The target was a GCN5 N-acetyltransferase from Youngiibacter. Its binding site combined a glycine-rich loop, a neighbouring strand, and a helical surface bearing aromatic and basic side chains.

Target sequence: MDGYRIVNEPDEGKFFVVTESGERLGEMEYILKDGLITVLHTNLEPVLQGTGMGQKLVDNVADFARDNNFKVNASCFYARKVLAKHADRYADILGPEVEATL

Starting design, an 81-residue minibinder: SEAEERLSDAFDEAAQLGGSVEGFLRLFREALRRDAEVAKRVLRLIAGSRSEYAEDEGARRFWEAAIEEMRRLVREFPALQ

Predicted structure:
């Protein structure tokens, strides 16, 4: 099903996975302070499990960081593992806490 | 390989985000049918990575349950064809 898109809602500190009808089926919560994004929480409804959407959420956070010259840390276990596992892809935007786990 | 990376990423998504063992095993079974050596290599990688799931009790429990089931599916693979 190709009807999903990811939208950033900075006022809520969240990226959402949204259907064409506006239903929110996934989210990634973050805080932004002093040029540093910290990812706090990730949730995907069961229909999104195994679809690669978690990876797309991390990619969207990374692009947000690139566009604004920010760095990305993560206390969320999922996001931290993805950033560290694929550190070559995210090297330009890794925050110090993720870099320390390498 | 790309196929190994996709299956490994699906495991982590399920383990860390509260996915079901059964849901992941459907993907693992499909991977076995497509290329058993890819699935077996991913199982070896995951089996050797227990410490990476230790901090989150939910992820640890997922890992423990999934490892046993993946090993069973590999043993039964000839019958699944």
């Amino acid at each position: 099903m190709d009807g999903y898109r990811i939208v950033n809602e900075p006022d809520e500190g969240k990226f959402f996975v949204v259907t064409e009808s506006g239903e929110r089926l996934g989210e990634m919560e973050y805080i932004l302070k002093d040029g540093l994004i910290t990812v706090l929480h990730t949730n995907l409804e069961p229909v999104l499990q195994g679809t690669g959407m978690g990876q797309k959420l991390v990619d969207n956070v990374a692009d947000f960081a690139r566009d604004n010259n920010f760095k990305v840390n993560a206390s969320c276990f999922y996001a931290r593992k993805v950033l560290a596992k694929h550190a070559d892809r995210y090297a330009d935007i890794l925050g110090p806490e993720v870099e320390a786990t390498l | 390989s790309e196929a190994e990376e996709r299956l490994s990423d699906a495991f982590d998504e399920a383990a860390q985000l509260g996915g079901s063992v059964e849901g992941f095993l459907r993907l693992f079974r499909e991977a076995l049918r497509r290329d058993a050596e890819v699935a077996k290599r991913v199982l070896r990688l995951i089996a050797g990575s227990r410490s990476e799931y230790a901090e989150d009790e939910g992820a640890r429990r997922f890992w423990e349950a999934a490892i046993e089931e993946m090993r069973r599916l590999v043993r039964e693979f000839p019958a699944l064809q």

On the target, the loop ran from Gln49 to Gly52, the strand contributed Thr42, Asn43 and Leu44, and the aromatic pair Phe77 and Tyr78 adjoined a basic patch of Lys81, Lys85 and Arg89. All structures and outcomes here were predicted computationally, and none was measured in the laboratory. Each variant was built on and compared with the working design, meaning the best so far, initially the starting design.

## Variant 1

E13K, L17Y and E52R were combined. Glu13, in the binder's first helix, had contacted target Leu44 and Tyr78 and hydrogen-bonded to the Gly50 and Gly54 backbone. Leu17, in the following loop, had rested against target Thr42, Leu44 and Tyr78, while third-helix Glu52 had formed a salt bridge with target Lys81. Predicted affinity decreased sharply, and no reliable pose emerged. Reversing two negative charges near a basic patch was a plausible cause.

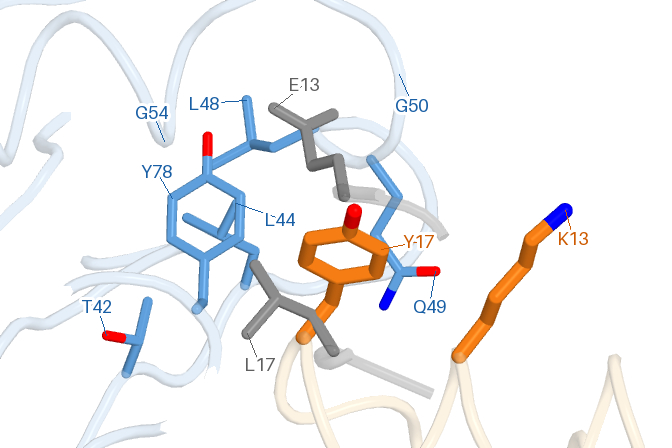
L17Y and E13K near target Leu44, Gly50 and Tyr78, with old side chains gray, new ones orange and target residues blue. Only one of the repeated predictions is pictured each time, with dashes for its possible hydrogen bonds; the discussion ignores those that don't recur across predictions.

## Variant 2

E5M and D9W replaced first-helix acids that had paired with target Arg89 and Lys85, respectively; Asp9 had also hydrogen-bonded to target His86. By the model, this variant was much less likely to bind. It could not be placed confidently, perhaps because nonpolar side chains could not replace those salt bridges.

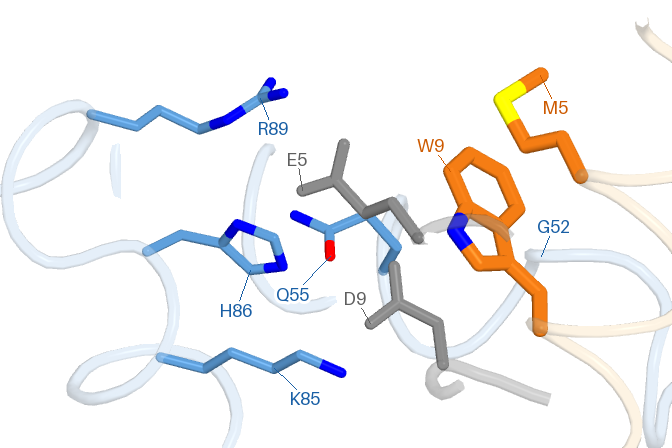
D9W and E5M with target Lys85, His86 and Arg89.

## Variant 3

R26P altered a second-helix residue with no persistent target contact. The variant scored about level with the working design and was not retained. Proline likewise made no lasting contact, which may explain the indifference despite its tendency to disrupt helices.

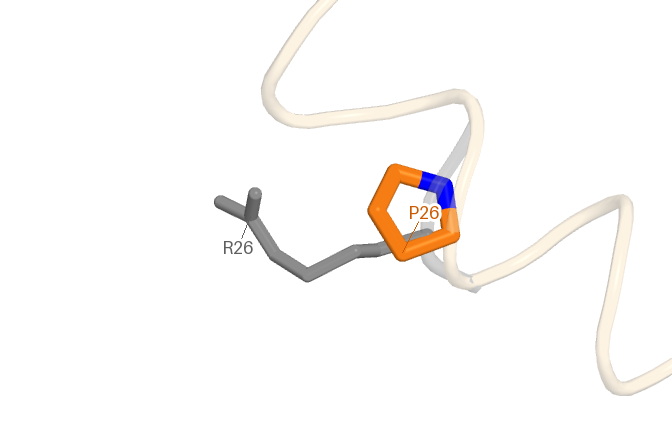
R26P, with no target residue close enough to draw.

## Variant 4

E13R changed the glutamate bonded to the target backbone, and E55Q a loop residue lying against target Phe77. The pair scored far below the working design and yielded no dependable pose. Backbone NH groups can donate hydrogen bonds to a carboxylate but not to arginine's side chain, making E13R the likelier cause, although it was not isolated.

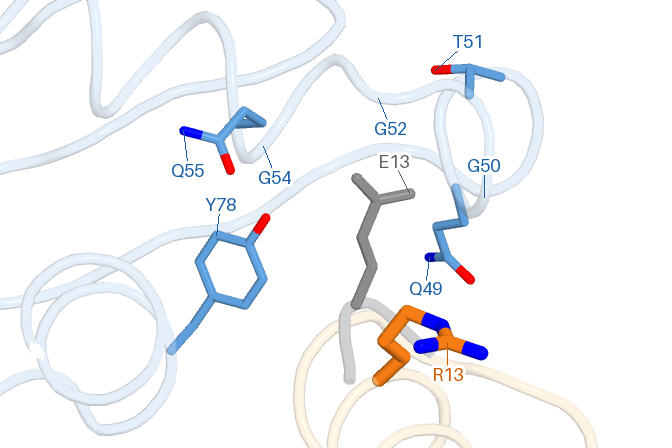
E13R beside target Gln49 to Gly52, Gly54 and Tyr78.

## Variant 5

L17F enlarged the leucine that had touched target Thr42, Leu44 and Tyr78. Predicted affinity decreased. The ring kept those partners and also lay against target Asn43 and Gln49, but the backbone hydrogen bond to Gln49 disappeared, as did binder Asp9's bond to target His86. In this setting, accommodating the ring may have cost polar contacts.

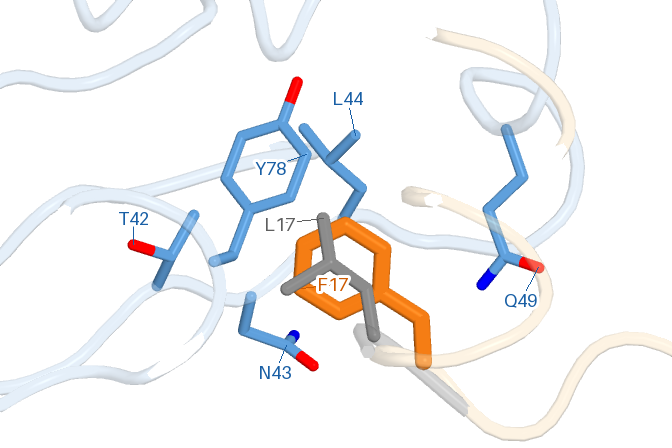
L17F among target Thr42, Asn43, Leu44, Gln49 and Tyr78.

## Variant 6

E52R alone reversed the charge that had paired with target Lys81. The model judged binding less likely. Arg52 made a backbone hydrogen bond with target Lys81 but sat near target Lys85, suggesting repulsion. The penalty was smaller than in variant 1, implying that E13K, L17Y or both had contributed there.

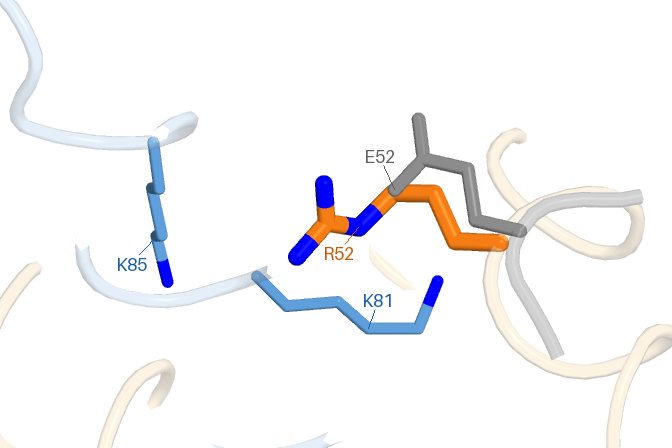
E52R with target Lys81 and Lys85.

## Variant 7

D12A and Q16E modified the first helix, where Asp12 had bridged target Lys81 and Lys85 and Gln16 had touched target Tyr78. This variant scored below the working design, and its placement was uncertain. The removed salt bridges, or a new charge beside an aromatic surface, could have been responsible.

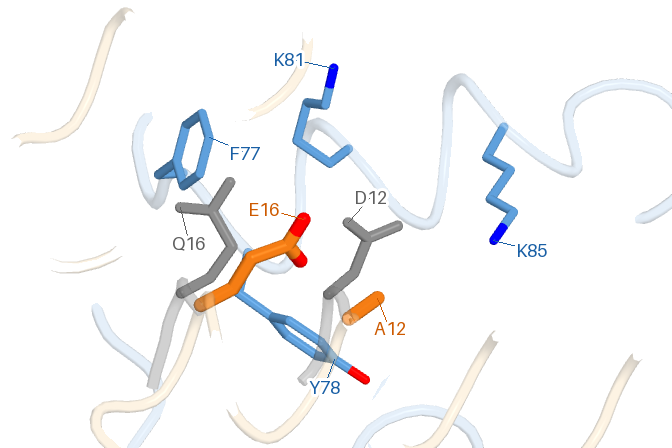
Q16E and D12A near target Phe77, Tyr78, Lys81 and Lys85.

## Variant 8

Q16F, L17T and E55S replaced residues that had contacted target Tyr78, the Thr42–Leu44–Tyr78 surface and Phe77, respectively. Predicted affinity increased, and this became the working design. Phe16 lay against both target Phe77 and Tyr78, whereas Thr17 touched target Thr42 and Ser55 only grazed target Phe77. Aromatic packing plausibly outweighed the losses, which included binder Glu5's salt bridge to target Arg89, but no single change could be credited.

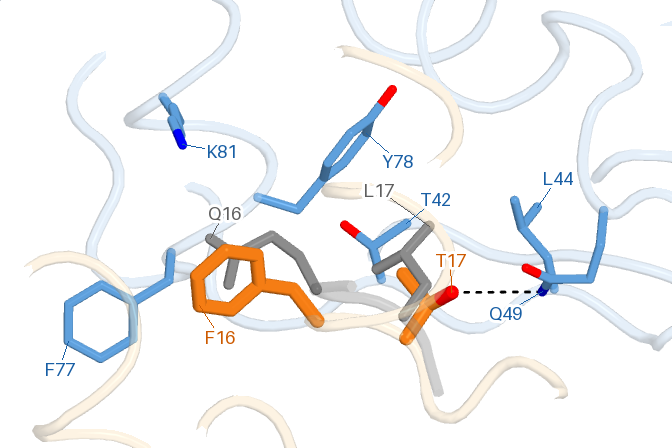
L17T and Q16F with target Thr42, Leu44, Phe77 and Tyr78.

## Variant 9

A14Y, in the first helix, and L27Q, in the second, changed residues that had scarcely reached target Gln49 and Gly50, respectively. The variant was more likely to bind, by the model, and both changes were carried forward. Tyr14 covered both target residues and hydrogen-bonded to the Gln49 backbone, while Gln27 bonded to that of Gly50. Binder Glu13 added bonds to the backbone of target Thr51 and Gly52. Together, the changes appeared to satisfy polar groups that a glycine-rich loop leaves exposed.

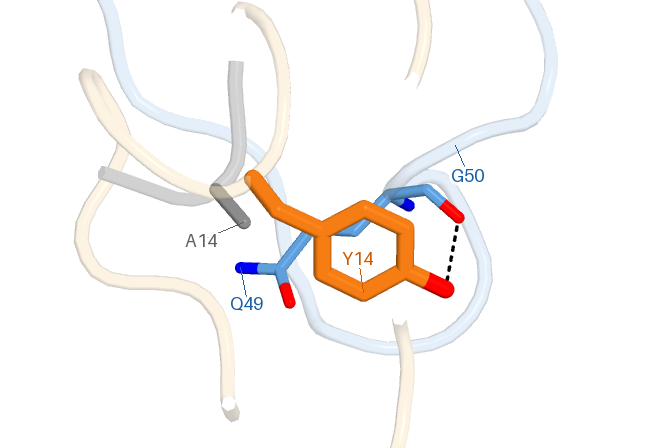
A14Y beside target Gln49 and Gly50.

## Variant 10

D12E lengthened the acid that had bridged target Lys81 and Lys85. It scored far below the working design. Both salt bridges survived, but binder Glu13, Thr17 and Gln27 lost packing against target Gly52, Leu44 and Gly50, respectively. The extra methylene may have shifted the binder, suggesting that length mattered as well as charge.

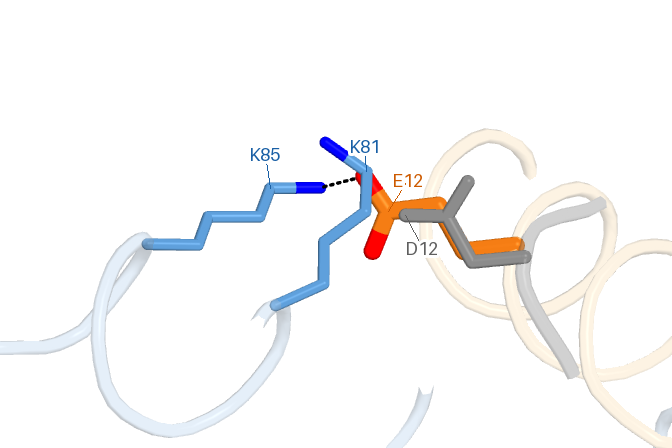
D12E with target Lys81 and Lys85.

## Variant 11

D12G removed the same lysine-binding side chain, and S55L enlarged a loop residue by then resting on target Phe77. A large decrease in predicted affinity followed. Leu55 kept that contact, but Gly12 merely brushed target Tyr78. The missing salt bridges and glycine's weak helix preference offered likely explanations.

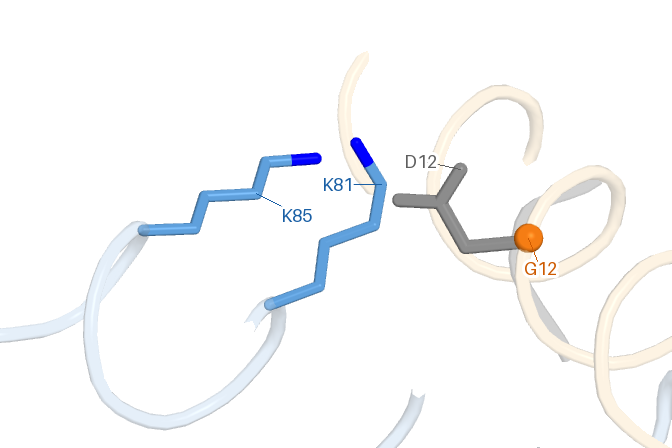
D12G with target Lys81 and Lys85.

## Variant 12

D12N, E13G and G19D were made together. Asp12 had held the target lysines, Glu13 had bonded to the target backbone from Gly50 to Gly54, and loop residue Gly19 had skimmed target Gln49. Binding became far less likely, by the model, with no trustworthy pose. Losing both central carboxylates probably deprived the first helix of its anchors.

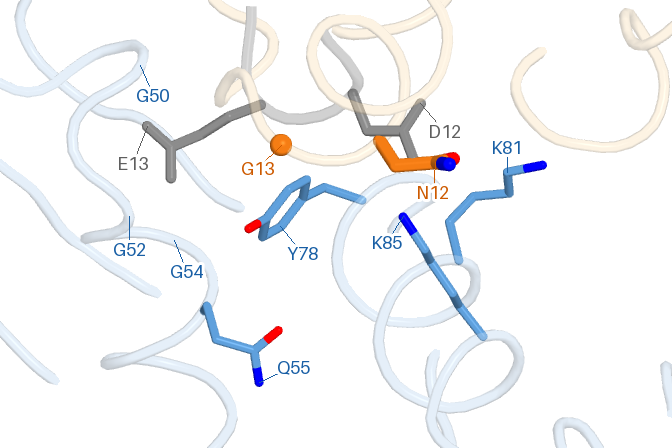
E13G and D12N near target Gly50, Gly54, Lys81 and Lys85.

## Variant 13

D12Q neutralized the partner of target Lys81 and Lys85, while S55M replaced the serine on target Phe77. The result scored well below the working design. Met55 still touched target Phe77, and Gln12 touched target Lys81 without a salt bridge. Contact alone seemed a poor substitute for a short acid, although S55M may have contributed.

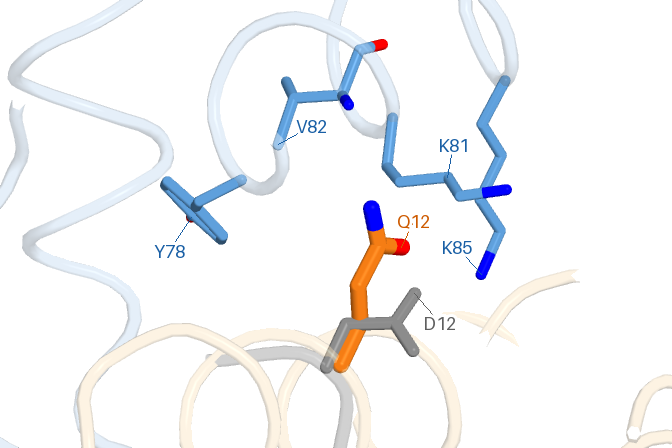
D12Q among target Tyr78, Lys81, Val82 and Lys85.

## Variant 14

Q27Y replaced the glutamine bonded to target Gly50, and D56I a loop aspartate against target Phe77. Predicted affinity decreased steeply. Both new residues touched the same partners, but Tyr27 lacked the hydrogen bond, and binder Glu13 lost its bond to target Gly52. The bulkier ring may have disturbed this polar network, though its effect could not be separated from that of D56I.

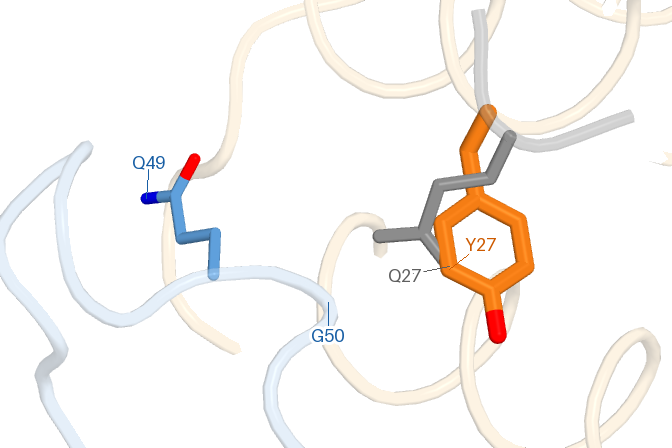
Q27Y beside target Gln49 and Gly50.

## Variant 15

Y53E and D56R changed a third-helix tyrosine hydrogen-bonded to target Lys81 and the aspartate on target Phe77. The model rated this variant much less likely to bind. Glu53 made only glancing contact with target Phe77, and binder Glu52 lost its salt bridge. Arg56 stayed on target Phe77 but approached target Arg80, so repulsion may have compounded the lost Lys81 interactions.

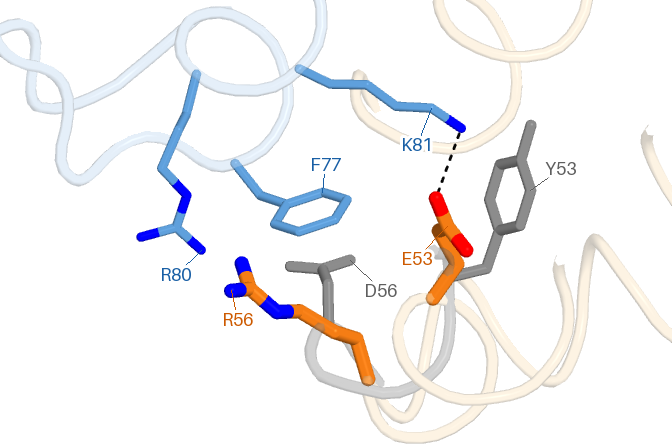
D56R and Y53E with target Phe77, Arg80 and Lys81.

## Variant 16

E13K and Y14Q altered residues bonded to the target loop's backbone, and E52Q neutralized a partner of target Lys81. The combination scored far below the working design. No convincing pose was found, as with every other variant lacking Glu13, consistent with the loop needing a hydrogen-bond acceptor there.

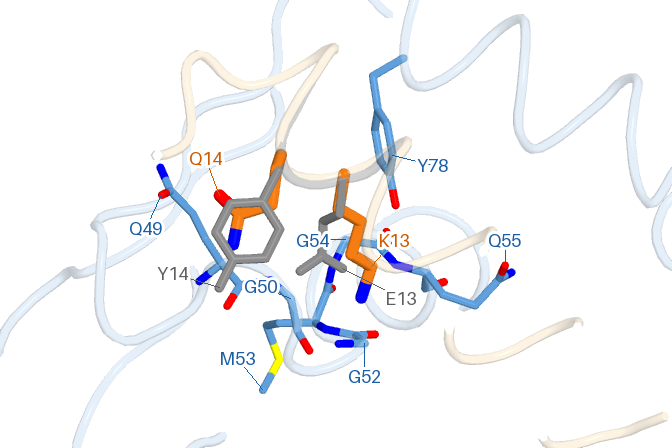
E13K and Y14Q, laid onto the earlier design's pose, near target Gln49, Gly50 and Gly52 to Gly54.

## Variant 17

T17F replaced the loop threonine, which by then contacted target Leu44. Predicted affinity increased greatly, and the change was kept. Phe17 spanned target Thr42, Asn43, Leu44, Gln49 and Tyr78 and, unlike in variant 5, also made the backbone hydrogen bond to Gln49. The intervening changes may have positioned the binder to allow both, although the comparison here was also with threonine rather than the more hydrophobic leucine.

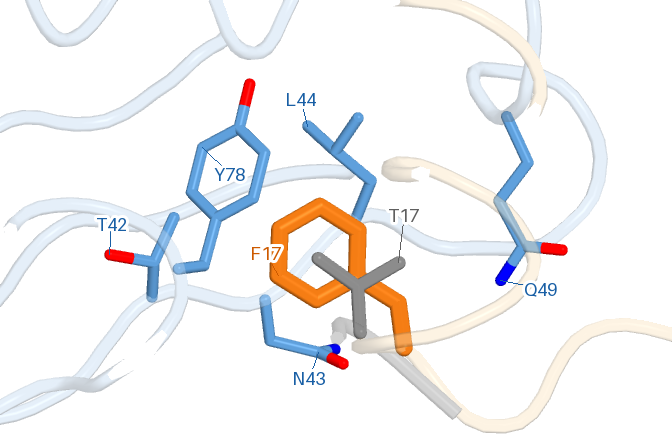
T17F among target Thr42, Asn43, Leu44, Gln49 and Tyr78.

## Final design and target preferences

Variant 17 was the best overall and scored far above the start, carrying A14Y, Q16F, L17F, L27Q and E55S in a confidently predicted interface.

Final sequence: SEAEERLSDAFDEYAFFGGSVEGFLRQFREALRRDAEVAKRVLRLIAGSRSEYASDEGARRFWEAAIEEMRRLVREFPALQ

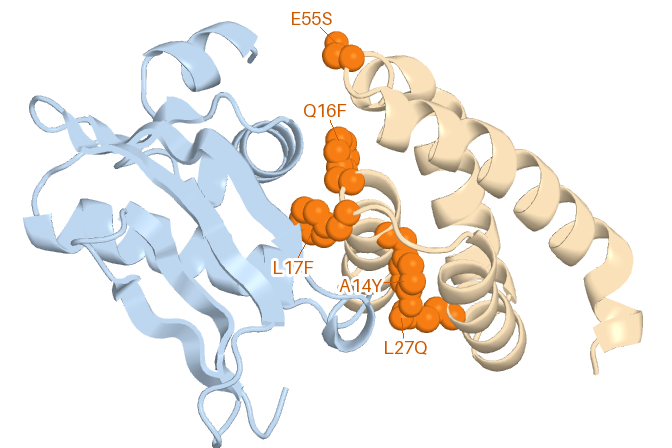
The final complex, with the target pale blue, the binder pale orange and side chains differing from the start as orange spheres.

The predictions favored an acidic first helix, with aspartate specifically at binder position 12 facing target Lys81, Glu13 bonding to the glycine-rich backbone, and Glu5 and Asp9 meeting target Arg89 and Lys85. They also favored hydrogen-bonding Tyr14 and Gln27 at the target loop, Phe16 on the aromatic pair, and Glu52 and Tyr53 beside target Lys81, although much of this evidence came from combined changes. Phe17 suited the target strand only in the later background. Choices to avoid, by the model, included replacing Asp12 even with glutamate, removing the Glu13 carboxylate, placing positive charge at binder positions 52 or 56, and adding bulk at the expense of hydrogen bonds to the loop.